The target was a 105-residue sequence from a rosid protein annotated as containing a pyridoxamine kinase/phosphomethylpyrimidine kinase domain.

Target sequence: MEMQRDSGSITKDHLGFRVPHVLTVAGSDSGAGAGIQADLKACAARGVYCSTVITAVTAQNTVGVQGVDIVPEDFVAKQLRSVLSDMQVDVVVFLSYYFRIWTIV

Starting binder, a 116-residue nanobody (VHH): EVQLQASGGGLVQAGGSLRLSCAASRSISTILYMGWYRQAPGKQRELVASILIDGRTGYPDSVKGRFAISRDNAENTVYLQMNSLKPEDTAVYYCNTINASLRQFWGQGTQVTVSS

The site combined a target helix, running through E73, V76, L80 and L84, with largely hydrophobic strands bearing V25, F94, F99 and I101. Numbering is sequential along each chain, not by antibody convention. All structures and binding effects here were computed, and none was measured. A script chose replacements in the binder, and each candidate was compared with the baseline, the best design up to that point.

## Candidate 1

The replacements were T to G at position 30, Y to P at 33 and R to L at 56. T30 had hydrogen-bonded to target E73, Y33 lay against target F94 and I101, and R56 hydrogen-bonded to the target's L84 backbone.

This binder was predicted to stick far worse than the baseline. No reliable pose emerged. Removing polar groups and an aromatic ring together may have cost too much.

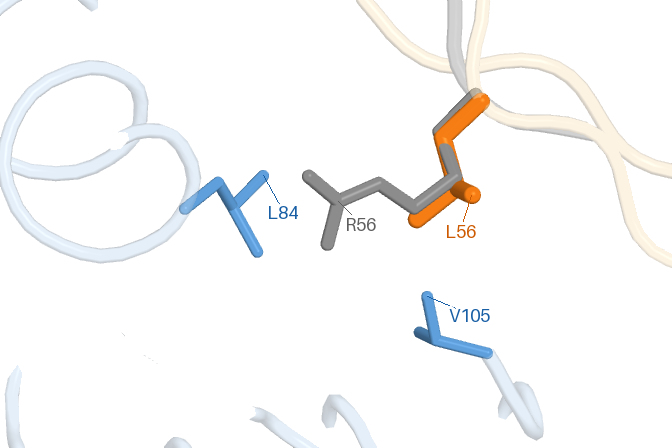
R to L at 56 overlaid on the baseline pose near target L84 and V105, with the old side chain gray, the new one orange and target residues blue. In every panel, a dashed line is a polar contact in that particular model; the description keeps to bonds found in a majority of the models.

## Candidate 2

This candidate took T to N at position 30, I to V at 98, L to F at 102 and R to Y at 103. T30 had bonded to target E73. In CDR3, I98 touched target F94, F99 and I101, L102 reached among target V25, A26, T55, F94 and S96, and R103 grazed target F99.

The variant was expected to lose much affinity. N30 kept the bond, but V98 retained only F94, F102 only T55, and Y103 had no stable partner. Binder R26 also lost its salt bridge to E73. A rigid ring may have fitted poorly at 102.

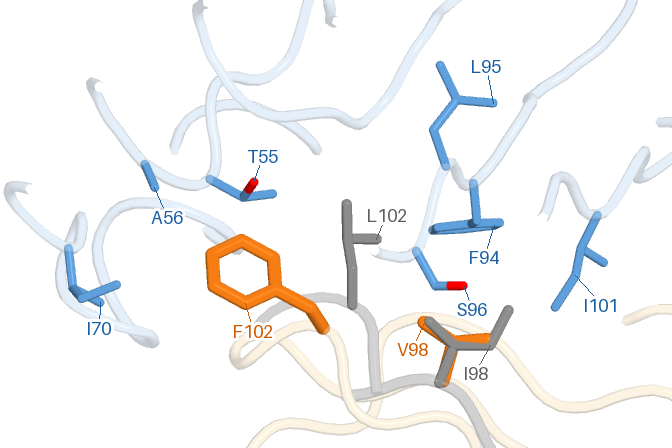
L to F at 102 and I to V at 98, near target T55, F94 and I101.

## Candidate 3

The changes were S to R at position 50, I to R at 98 and A to G at 100. S50 had hydrogen-bonded to target T103, I98 lay on the hydrophobic strands, and A100 touched target E73 and V76.

Predicted binding was severely impaired, and the binder could not be placed with confidence. A charge among nonpolar side chains, or crowding at 50, could explain this.

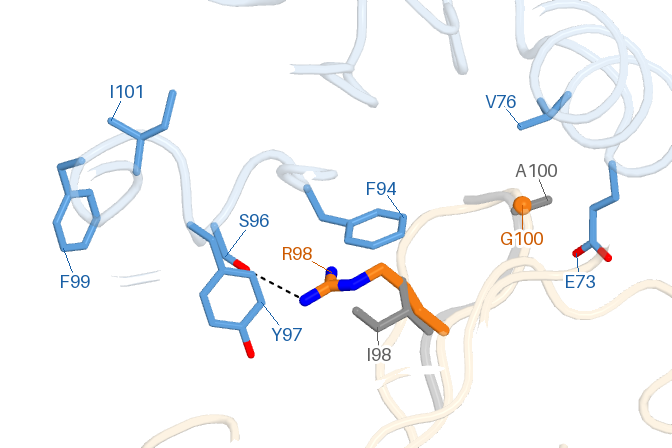
I to R at 98 and A to G at 100, near target E73, V76, F94 and F99.

## Candidate 4

Here the replacements were R to K at position 26, L to G at 32, L to I at 52 and I to L at 98. R26 had paired with target E73. The other three all touched target F94, with L32 also reaching V76 and L80.

The modelled complex seemed far more loosely bound, and its pose was uncertain. Glycine at 32 was the most drastic change, removing a side chain that bridged helix and strand.

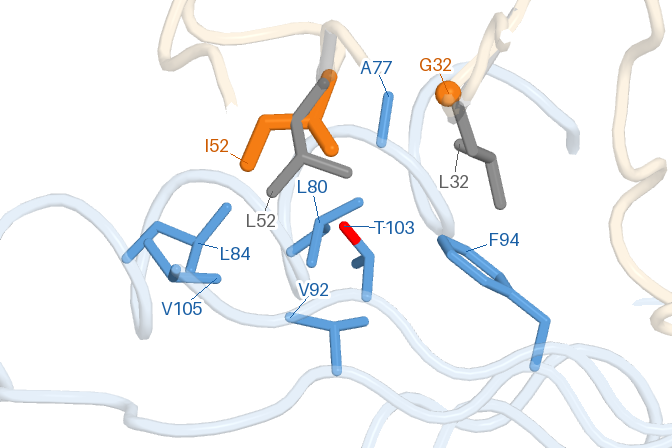
L to G at 32 and L to I at 52, overlaid on the baseline pose near target L80, L84 and F94.

## Candidate 5

This set comprised Y to F at position 33, L to I at 52 and I to L at 53. Y33 and L52 had rested on target F94, and I53 on target A77, L80 and R81.

The replacements improved predicted binding and became the baseline. F33 kept F94 and I101 and added target T103, while I52 and L53 kept their predecessors' packing partners. Position 53's backbone hydrogen bond to R81 disappeared, as did R26's salt bridge and L32's contact with L80. Dropping the tyrosine hydroxyl may have suited the nonpolar surface, though its effect was not isolated.

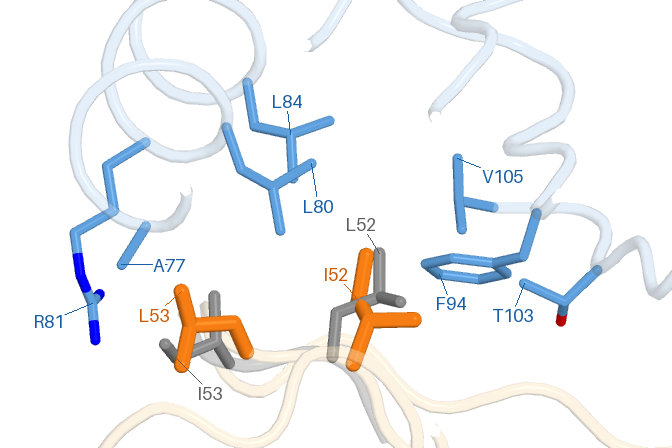
I to L at 53 and L to I at 52, near target A77, L80, R81 and F94.

## Candidate 6

The replacements were M to S at position 34, I to V at 98, S to R at 101 and L to M at 102. M34 had no lasting target contact, and S101 brushed target I70. I98 covered target F94, F99 and I101, and L102 met target V25, A26, T55 and F94.

This binder was predicted to stick better, and all four changes were carried forward. M102 gave up A26 but added target L95 and F99, R101 lay against target I70 and E73, and binder S29 gained a hydrogen bond to E73. V98 kept only F99, and S34 made no steady contact. Methionine's flexibility and arginine's charge near a glutamate plausibly helped.

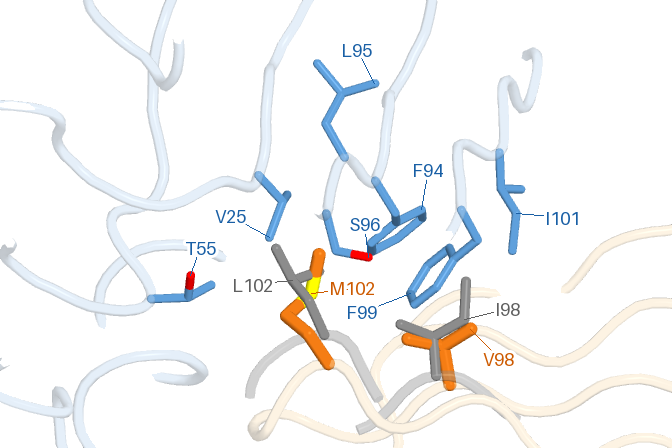
L to M at 102 and I to V at 98, near target V25, F94, L95 and F99.

## Candidate 7

This candidate had S to V at position 29, L to Y at 32 and G to A at 58. S29 had bonded to target E73, L32 sat against target V76 and F94, and G58 skimmed target I104.

The variant was expected to lose much affinity, and it yielded no dependable pose. Valine could not make the hydrogen bond, and tyrosine may have been too large or polar at 32.

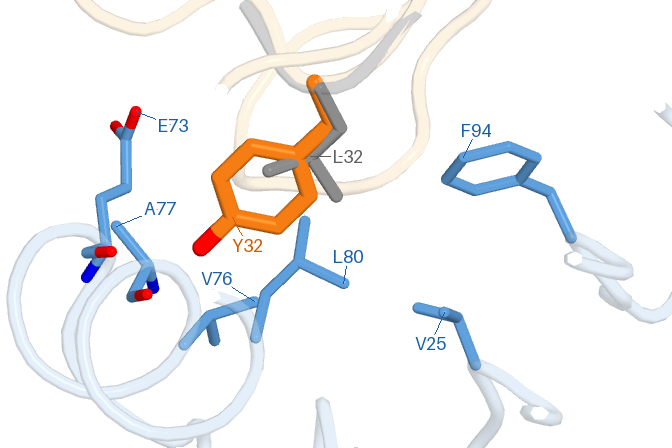
L to Y at 32, overlaid on the baseline pose near target V76, L80 and F94.

## Candidate 8

The changes were T to S at position 30, F to P at 33, R to L at 56 and M to L at 102. T30 and R56 had hydrogen-bonded to the target helix, while F33 and M102 lay on its strands.

Computed binding was greatly impaired. The pose shifted, both hydrogen bonds went, and binder S50 lost its bond to target T103. P33 touched target F94 and Y97, and L102 only target A26 and T55. Weakening several anchors at once probably let the binder slide.

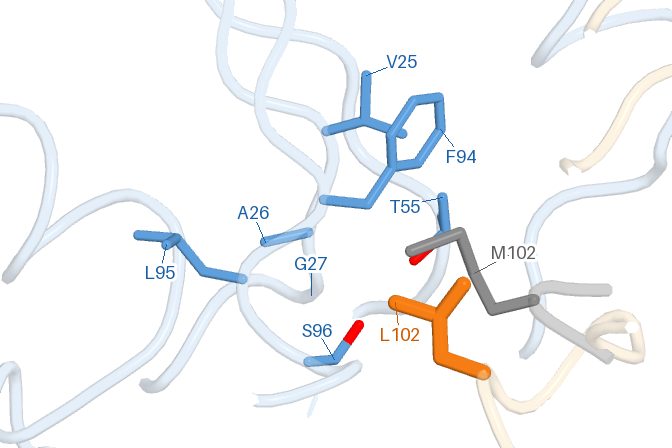
M to L at 102, near target V25, A26, T55 and F94.

## Candidate 9

These replacements were L to F at position 32, F to V at 33, T to Q at 57 and M to L at 102. L32, F33 and M102 had surrounded target F94, and T57 grazed target I104 and V105.

The predicted complex seemed much more loosely bound. F32 added target V25 and L80, but V33 kept only F94 and L102 only T55, while Q57 stayed peripheral. The ring at 32 may have taken space that position 102 had used beside V25.

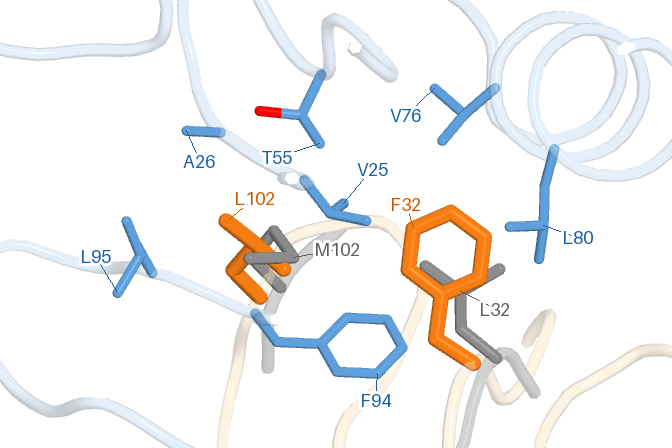
M to L at 102 and L to F at 32, near target V25, T55, V76 and F94.

## Candidate 10

This candidate took T to I at position 30, T to R at 57 and G to N at 58. T30 had hydrogen-bonded to target E73, while T57 and G58 only brushed the target's end around I104.

The set improved predicted binding and became the baseline. I30 traded the hydrogen bond for broader contact with target E73, D74 and A77. N58 settled against I104, binder Q104 reached target I101, and R57 had no steady partner. Extra packing at both edges of the site may have outweighed the lost bond.

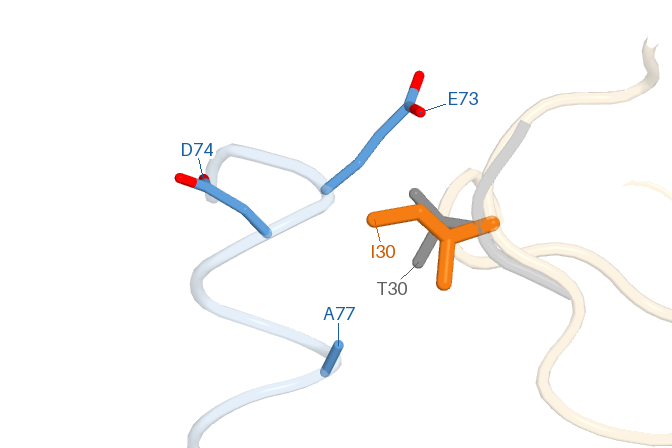
T to I at 30, near target E73, D74 and A77.

## Candidate 11

The replacements were F to N at position 33, I to L at 52 and N to G at 58. F33 had covered target F94, I101 and T103, I52 by now lay against target L84 and V105, and N58 touched target I104.

This binder was predicted to stick worse than the baseline. N33 retained only F94, and G58 made just glancing contact. L52 added target V92, and binder Y37 bonded to the target's W102 backbone. These gains apparently did not offset the losses, which included the aromatic ring.

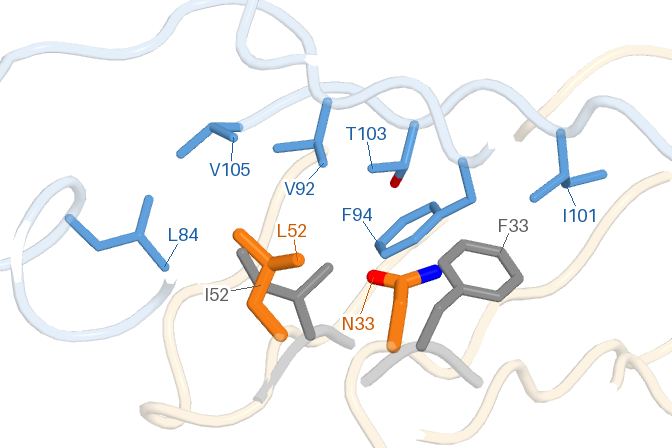
I to L at 52 and F to N at 33, near target L84, V92, F94 and I101.

## Candidate 12

The changes were S to V at position 29, F to G at 33, L to I at 53 and N to D at 96. S29 had bonded to target E73, F33 lay on the strands, L53 lay on the helix, and N96 grazed target I101.

The variant was expected to lose much affinity, with no trustworthy pose. Isoleucine at 53 had been accommodated in the starting design, so the lost ring, lost hydroxyl or added charge seemed likelier causes.

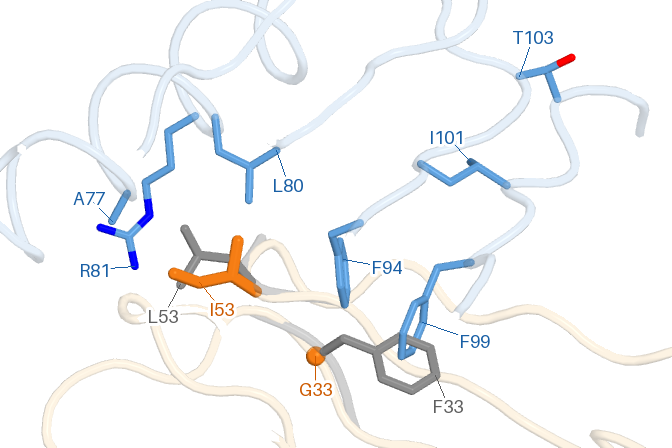
L to I at 53 and F to G at 33, near target L80, R81, F94 and I101.

## Candidate 13

This set was S to R at position 29, F to M at 33 and S to K at 50. The serines had hydrogen-bonded to target E73 and T103 respectively, and F33 touched target F94, I101 and T103.

Predicted binding was severely impaired, and the pose was unresolved. As with arginine earlier, a long, charged side chain may not have fitted at 50.

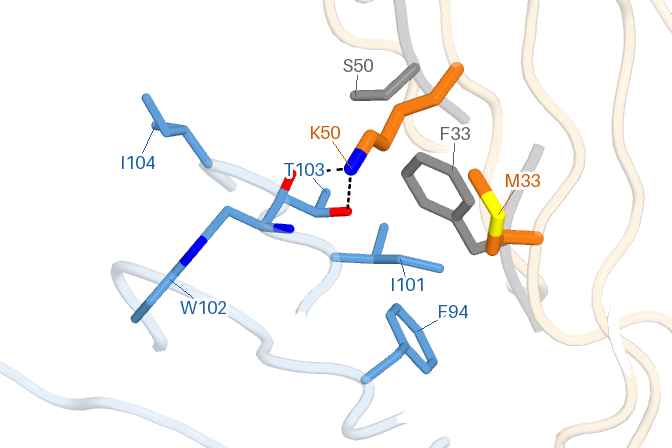
F to M at 33 and S to K at 50, near target F94, I101 and T103.

## Candidate 14

The replacements were I to S at position 30, R to I at 56, N to G at 58 and Q to E at 104. I30 had lain on the helix near target E73, R56 bonded to the target's L84 backbone, N58 touched target I104, and Q104 met target F99 and I101.

The modelled complex seemed far more loosely bound. S30 bonded to E73, but binder S29 stopped doing so. I56 touched L84 without the hydrogen bond, G58 made little contact, and E104 put a charge beside the same nonpolar partners. Any of these could have contributed.

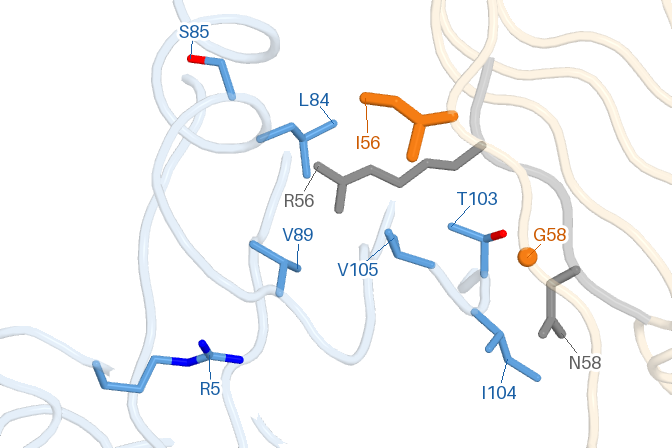
R to I at 56 and N to G at 58, near target L84, I104 and V105.

## Candidate 15

This candidate had D to V at position 54, R to Y at 56 and V to Y at 98. D54 and R56 had flanked target L84, with R56 bonding to its backbone, and V98 touched target F99.

The replacements greatly weakened predicted binding. Yet V54 added target R81, Y56 added target M3 and V105, and Y98 spread over target F94, L95, S96 and I101, bonding to the L95 backbone. The L84 hydrogen bond, position 98's contact with F99 and binder M102's with target V25 were lost, but the contacts did not clearly explain so large a drop.

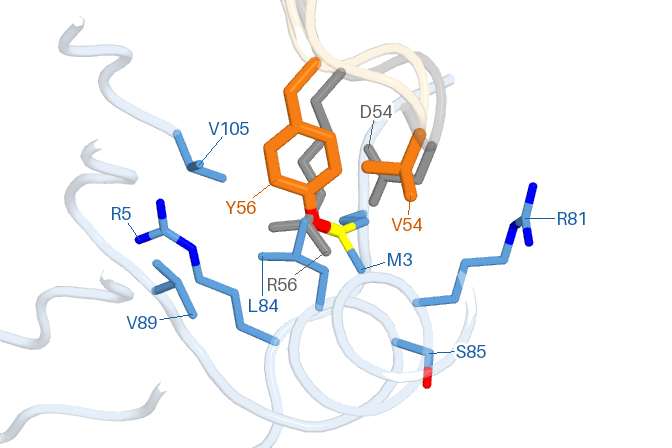
R to Y at 56 and D to V at 54, near target M3, R81, L84 and V105.

## Candidate 16

The changes were L to N at position 32, F to I at 33, D to A at 54 and N to R at 96. L32 and F33 had shared target F94, D54 touched target L84, and N96 skimmed target I101.

This binder was predicted to stick far worse and had no reliable placement. A polar amide at 32 and no ring at 33 probably undermined the hydrophobic centre.

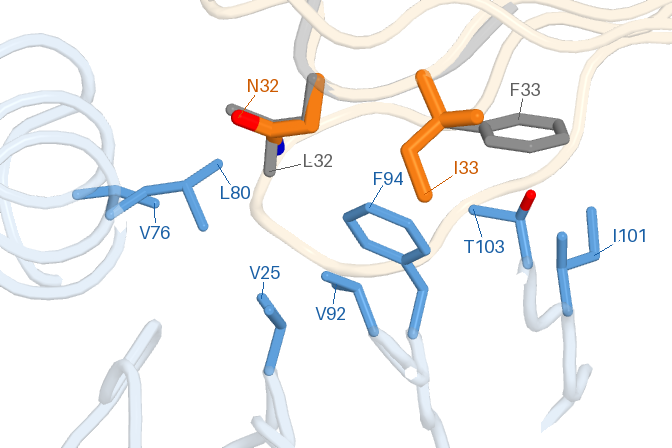
L to N at 32 and F to I at 33, overlaid on the baseline pose near target V76, F94 and I101.

## Candidate 17

These replacements were S to Y at position 50, L to V at 53 and D to Y at 54. S50 had bonded to target T103, L53 lay against target A77, L80 and R81, and D54 against target L84.

The variant was expected to lose much affinity, and its pose was uncertain. The tyrosines may have crowded CDR2, while valine offered less reach toward the helix.

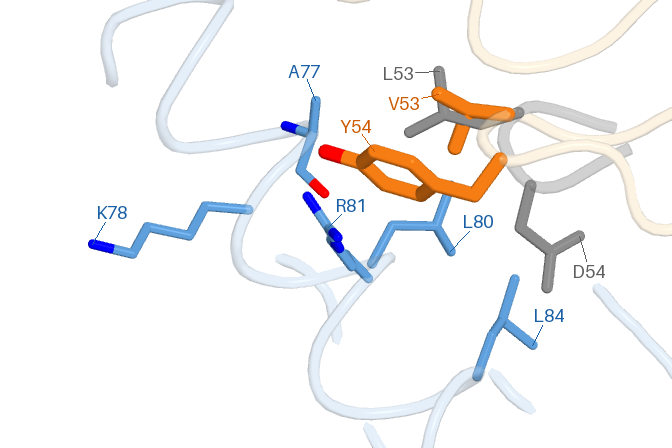
L to V at 53 and D to Y at 54, near target A77, L80, R81 and L84.

## Candidate 18

The replacements were N to G at position 58, V to I at 98 and M to L at 102. N58 had touched target I104, V98 target F99, and M102 target V25, T55, F94, L95 and F99.

Computed binding was greatly impaired. I98 regained F94 and I101, but L102 did not reach L95 or F99, and G58 only brushed I104. This suggested that the reach of M102 or N58 mattered more than extra bulk at 98.

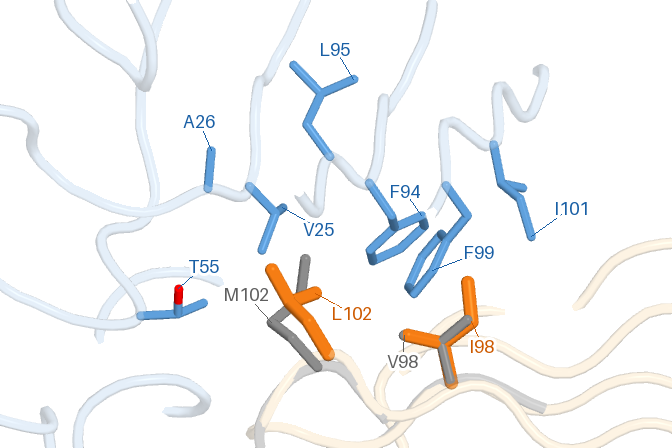
M to L at 102 and V to I at 98, near target V25, F94, L95 and F99.

## The resulting design

The best design was candidate 10, which also carried the replacements of candidates 5 and 6. It was predicted to bind far better than the starting nanobody, with a confidently modelled interface.

Final sequence: EVQLQASGGGLVQAGGSLRLSCAASRSISIILFSGWYRQAPGKQRELVASIILDGRRNYPDSVKGRFAISRDNAENTVYLQMNSLKPEDTAVYYCNTVNARMRQFWGQGTQVTVSS

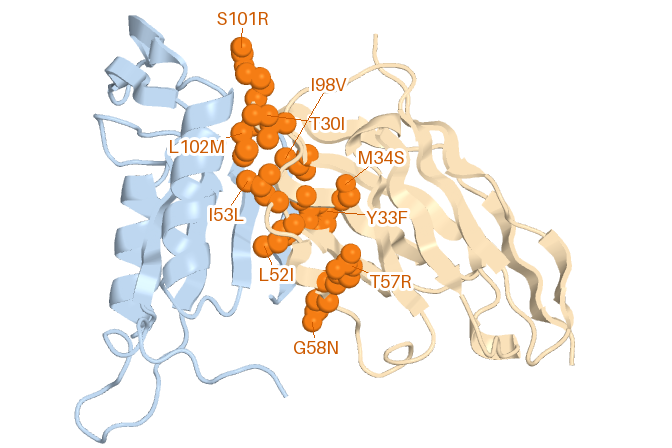
The whole final complex, with the target pale blue, the binder pale orange and side chains that differ from the start as orange spheres.

## What the target wanted

The predictions favored a hydrophobic centre around target F94, built from leucine at binder position 32, phenylalanine at 33 and flexible methionine at 102, with valine at 98 beside target F99. Along the target helix they favored aliphatic side chains at binder positions 30, 52 and 53. Polar support came from binder S29 and R101 at target E73, small S50 at target T103, R56 at the target's L84 backbone and N58 against target I104.

The predictions disfavored candidates that removed the ring at 33, put glycine, polar or aromatic residues at 32, enlarged 50, replaced R56, or returned to glycine at 58 or leucine at 102. Because replacements always came in groups, these preferences were inferences from recurring patterns. Added contacts alone did not ensure better predicted binding.